The target is UDP-glucose 6-dehydrogenase from Alphaproteobacteria, possibly a single domain of it. The site is a largely hydrophobic surface of helices and strands, bordered by loops that carry charged residues.

Target sequence: MGRKIVKALGGDARGKTVALLGLTFKPNTDDMRDAPSLAIVQALEDAGARIVAYDPEGMDVAAPMMPSVTMAKDAYEAAEGADVLVLVTEWDIFRALDMKRLASAMNGNALVDLRNIYPLAEVTEAGFTLARVGAAS

Starting minibinder, 88 residues: GNFEFDRELFEEFERSGDFERFAERFYEELSERDSGRAFERAMRVFEEDVEEYRRYAEEYDEREYAYFTALAILAIFMTLELLEEMNQ

At the start, the binder's helix 4 lies across target P36, I40, L44 and V84, while its N-terminal segment forms backbone hydrogen bonds with target L130, R132 and G134. Every change is made in the binder and judged against the parent sequence, the best design so far. All structures and binding effects are computed, not measured, and may be mistaken.

## Position 8

Does E to I at position 8 compromise binding? Yes, predicted binding is compromised, and the parent sequence stays. Binder E8, in helix 1, only grazes target S137, so its contacts offer little explanation. The variant cannot be placed reliably on the target.

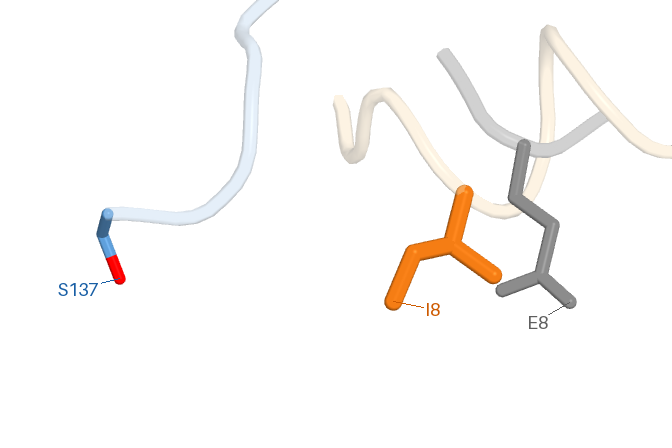
E to I at position 8 near target S137, with the old side chain gray, the new one orange and the target's residues blue. These views use one predicted model apiece and draw its polar contacts as dashes; the text follows the consensus of the predictions, so the two can differ.

## Positions 5 and 72

Do F to Y at position 5 and A to Y at position 72 weaken or strengthen the association? They weaken it in the prediction, and both are dropped. Binder F5 makes backbone hydrogen bonds with target R132 and G134, and binder A72 rests against target P36. With no dependable model of the variant complex, neither change can be singled out.

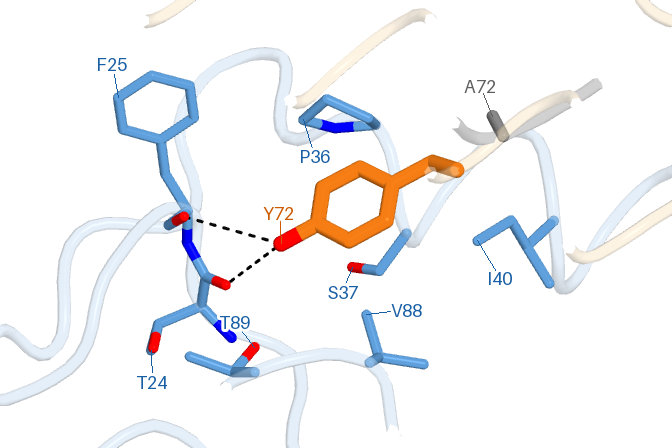
A to Y at position 72, with target residues including F25, P36 and I40.

## Position 7

With R to E at position 7, does the binder hold more tightly or more loosely than the parent sequence? More loosely, as modelled, so arginine stays. Binder R7 lies against target V133 and G134. The shorter, negative glutamate may fail to replace that packing, though its placement is uncertain.

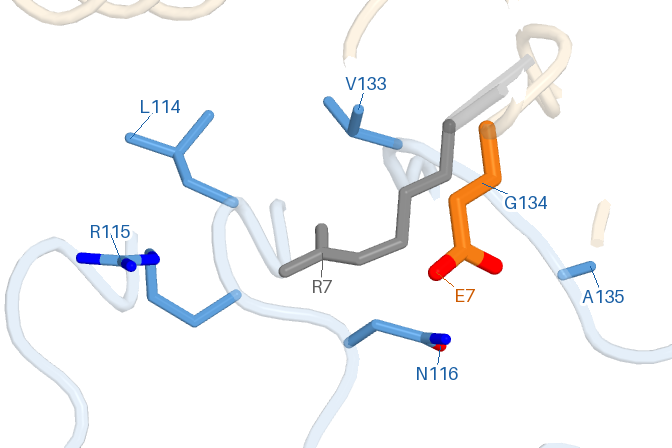
R to E at position 7, with target R115, V133 and G134 among the residues shown.

## Position 34

Is D to Y at position 34 harmful or helpful? Helpful, by prediction, and this variant becomes the parent sequence. Neither residue at this loop position touches the target steadily. Elsewhere, binder V45 gains target I5, while binder I76, L80 and L82 lose target I5, G11 and A131, respectively. These exchanges do not clearly explain the gain.

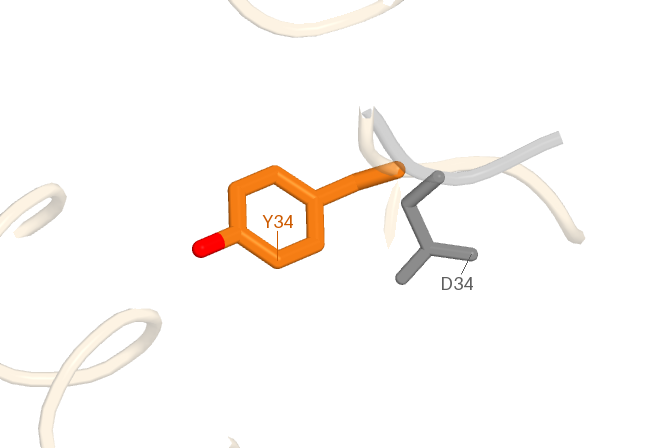
D to Y at position 34, with no target residue near enough to draw.

## Positions 6 and 62

Do D to F at position 6 and E to D at position 62 compromise binding? Yes, predicted binding suffers greatly, and neither is kept. Binder D6 only brushes target G134, and binder E62, in helix 4, has no steady target partner. The variant yields no trustworthy arrangement, leaving the large loss unexplained.

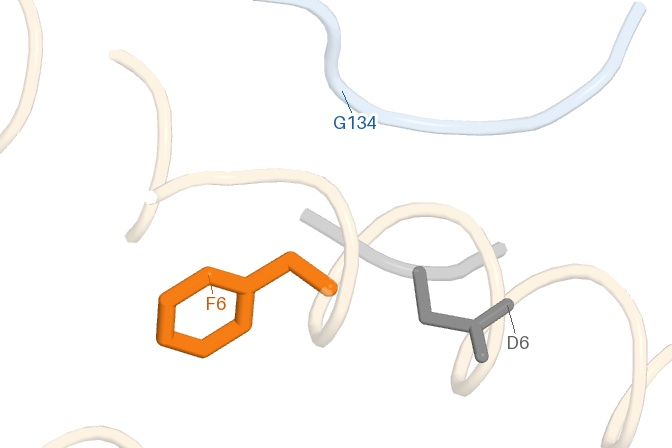
D to F at position 6, beside target G134.

## Position 42

Does A to I at position 42 weaken or strengthen the association? It is predicted to do neither, so alanine stays. In helix 3, binder A42 touches target L9, and isoleucine also reaches I5 and A8. However, binder R41 loses its hydrogen bond to the target A8 backbone, and target I5 trades binder V45 for I76. Gains and losses may cancel.

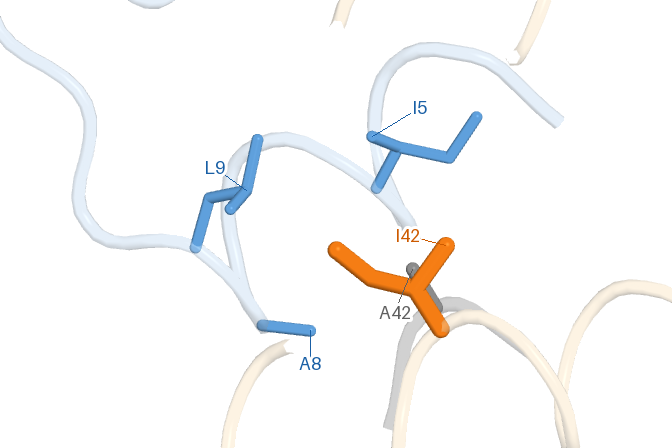
A to I at position 42, with target I5, A8 and L9.

## Position 72

Would you say A to Y at position 72, on its own, makes binding tighter or looser? Far looser, in the prediction, and it is set aside. Alanine touches target P36, while tyrosine also reaches A39 and I40, but binder N2 and T69 lose their packing against target L130 and M1. The ring probably needs more room than this part of helix 4 has.

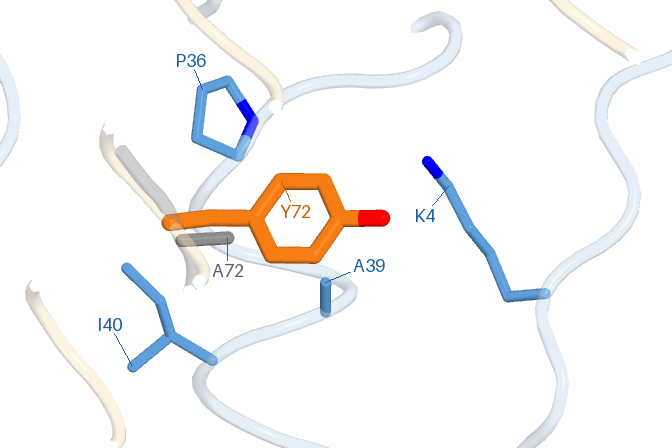
A to Y at position 72, with target K4, P36, A39 and I40.

## Positions 3 and 69

Are F to L at position 3 and T to N at position 69 harmful or helpful? Harmful, as computed, so the parent sequence stands. Binder L3 keeps the backbone bonds to target L130 and R132 and the contact with A131, and binder N69 still meets target M1. Binder I73 gains target M1 as binder M78 loses target R132. Such similar contacts reveal no clear cause.

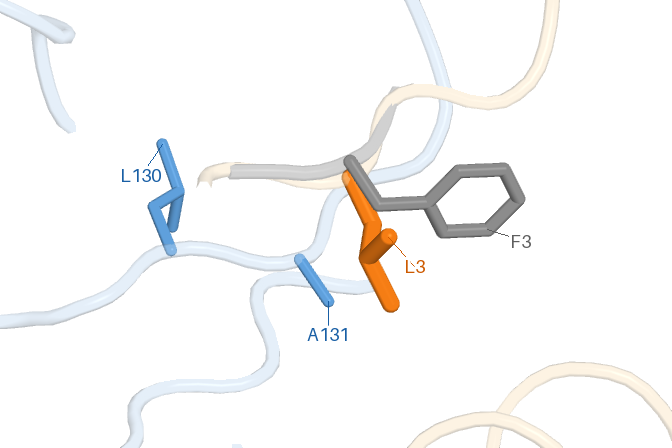
F to L at position 3, with target L130 and A131.

## Positions 2 and 78

Do N to D at position 2 and M to I at position 78 compromise binding? Yes, modelled binding weakens, and both are discarded. Binder D2 keeps the hydrogen bond to the target L130 backbone but loses the packing there. Binder M78 spans target V112, A131 and R132, whereas isoleucine reaches only V112, and binder F5 loses its backbone bond to target G134. Methionine's reach may matter, but this pair cannot establish that.

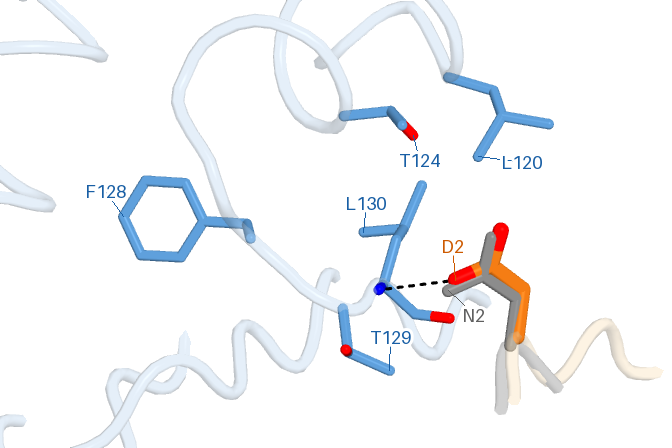
N to D at position 2, with target residues including T129 and L130.

## Position 52

Does E to Y at position 52 weaken or strengthen the association? Neither, by prediction, and glutamate remains. Binder E52, in helix 3, forms a salt bridge with target K4, while tyrosine finds no lasting partner. The bridge may be worth little, or a new backbone bond between binder R7 and target G134 may compensate.

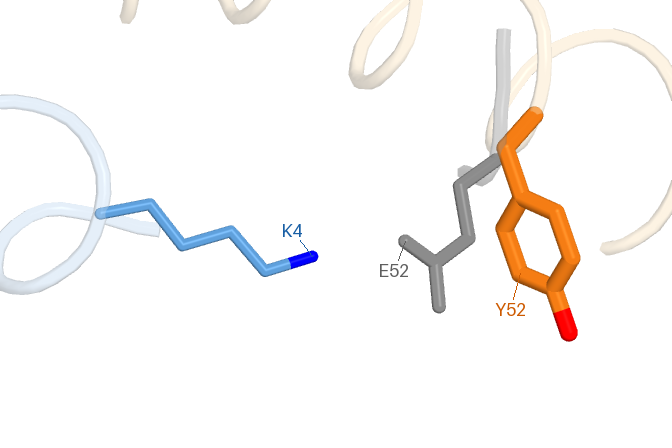
E to Y at position 52, near target K4.

## Position 72 again

Does A to F at position 72 give tighter or looser binding than the parent sequence? Far looser, according to the prediction, so alanine is retained. Alanine sits against target P36, but the phenylalanine variant has no reliable placement. Since rings with and without a hydroxyl both fare badly, bulk is the likely problem.

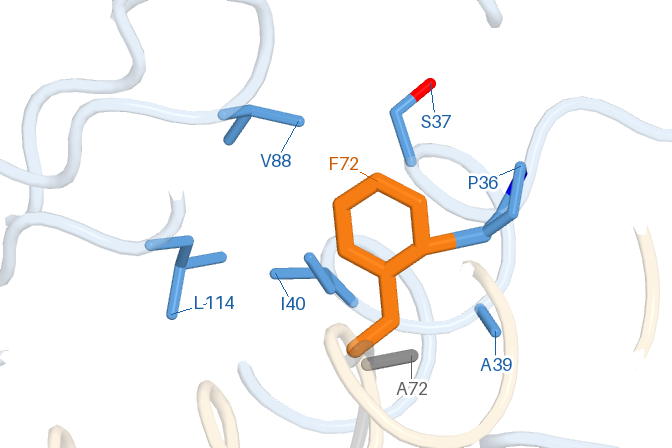
A to F at position 72, with target residues including P36, I40 and L114.

## Position 68

Is F to E at position 68 harmful or helpful? Helpful, as modelled, and it is carried forward. In helix 4, binder F68 lies against target F25, K26 and P36. Glutamate keeps the F25 and P36 contacts and adds a salt bridge to target R115. Its methylene groups plausibly preserve enough packing while its charge suits this basic edge of the site.

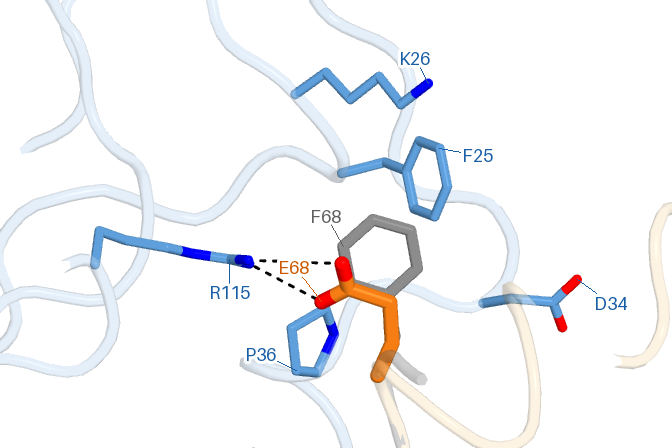
F to E at position 68, with target F25, K26, D34, P36 and R115.

## Positions 6 and 74

Do D to E at position 6 and L to V at position 74 compromise binding? They don't; they strengthen predicted binding, and both enter the parent sequence. Binder D6 hydrogen-bonds to target S137, whereas E6 merely skims target V133. Binder V74 packs against V133, which L74 hardly reaches.

The whole binder also shifts. Its N2 and F3 give up their hydrogen bonds to the target backbone, its F10 and E14 settle against target G134, and E14 bonds to the backbone of target A135. The gain may come from this repositioning, and neither change alone can be credited.

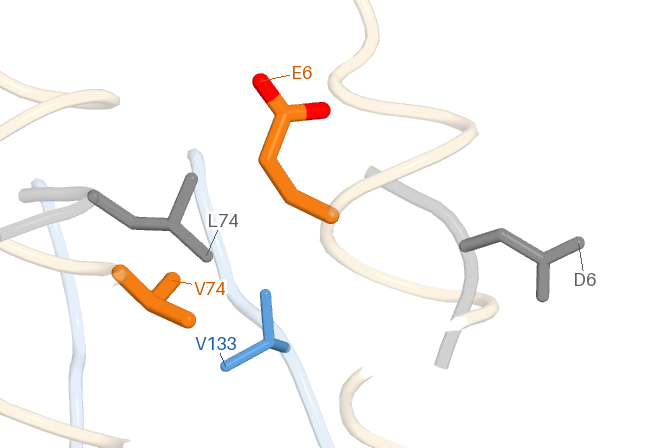
D to E at position 6 and L to V at position 74 near target V133, with the old binder overlaid on the variant's pose.

## Positions 76 and 80

Do I to L at position 76 and L to Y at position 80 weaken or strengthen the association? They weaken it sharply in the prediction, and neither is adopted. Binder I76 covers target A39, I40 and A43, but leucine retains only A43. At binder position 80, tyrosine keeps target L9 but exchanges L44 for A47. Together they appear to spoil the fit against this target helix.

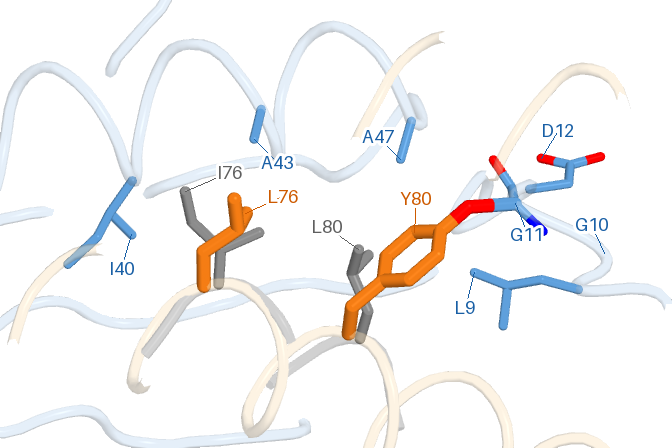
I to L at position 76 and L to Y at position 80, with target residues including L9, I40, A43 and A47.

## Positions 7 and 81

Would you expect tighter or looser binding from R to V at position 7 with E to R at position 81? Much looser, as computed, so the parent sequence holds. Despite a nearby like charge, binder R7 hydrogen-bonds to the target R132 backbone, and it packs against V133. Valine only grazes R132, and binder E14 loses target G134 and A135. Either residue at binder position 81 scarcely meets target L9. Losing R7 is a plausible cause, consistent with the earlier glutamate variant, but is not isolated here.

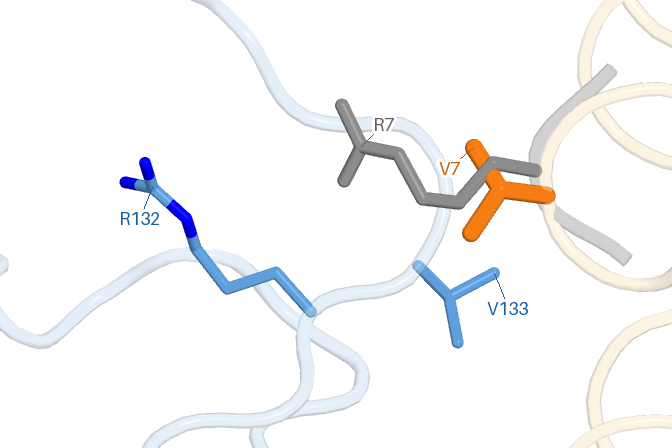
R to V at position 7, with target R132 and V133.

## Positions 64 and 68

Are E to W at position 64 and E to L at position 68 harmful or helpful? Very harmful, by prediction, and both glutamates stay. Binder E64 and E68 touch target F25 and form salt bridges with target K26 and R115, respectively. Uncharged replacements cannot make those bridges, which may explain the loss, although the variant's arrangement is uncertain.

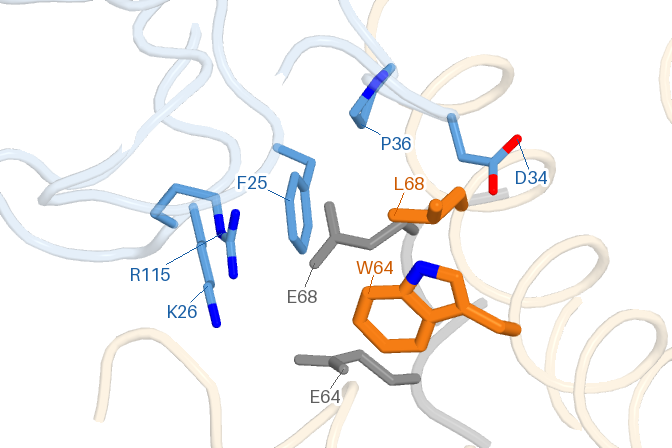
E to W at position 64 and E to L at position 68, with target residues including F25, K26 and R115.

## What the target wants

The best design combines D to E at position 6, D to Y at position 34, F to E at position 68 and L to V at position 74. It is predicted to bind far better than the start, with a confidently modelled interface.

Final sequence: GNFEFERELFEEFERSGDFERFAERFYEELSERYSGRAFERAMRVFEEDVEEYRRYAEEYDEREYAYETALAIVAIFMTLELLEEMNQ

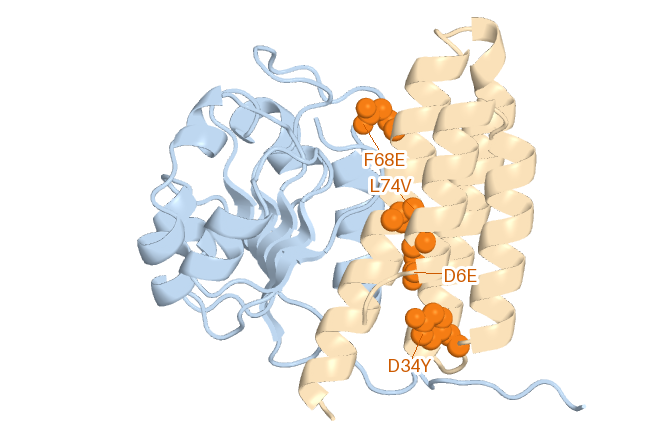
The whole final complex, with the target pale blue, the binder pale orange and side chains that differ from the start as orange spheres.

The predictions favor a closely fitted, largely nonpolar face on binder helix 4. Small A72 sits against target P36, while binder A75, I76, T79 and L80 cover the region around target I40 and L44. Binder V74 and M78 meet target V133, and binder L82 and L83 meet target V84. At the edge, they favor glutamates at binder positions 64 and 68, facing target K26 and R115.

Binder R7, F10 and E14 supply packing and hydrogen bonds along the target loop from R132 to A135, and in the final pose aromatic Y34 reaches target K7 and L9. The predictions disfavor aromatic bulk at binder position 72, replacing R7, reshaping I76 and L80 together, and trading the acidic pair at 64 and 68 for hydrophobic side chains.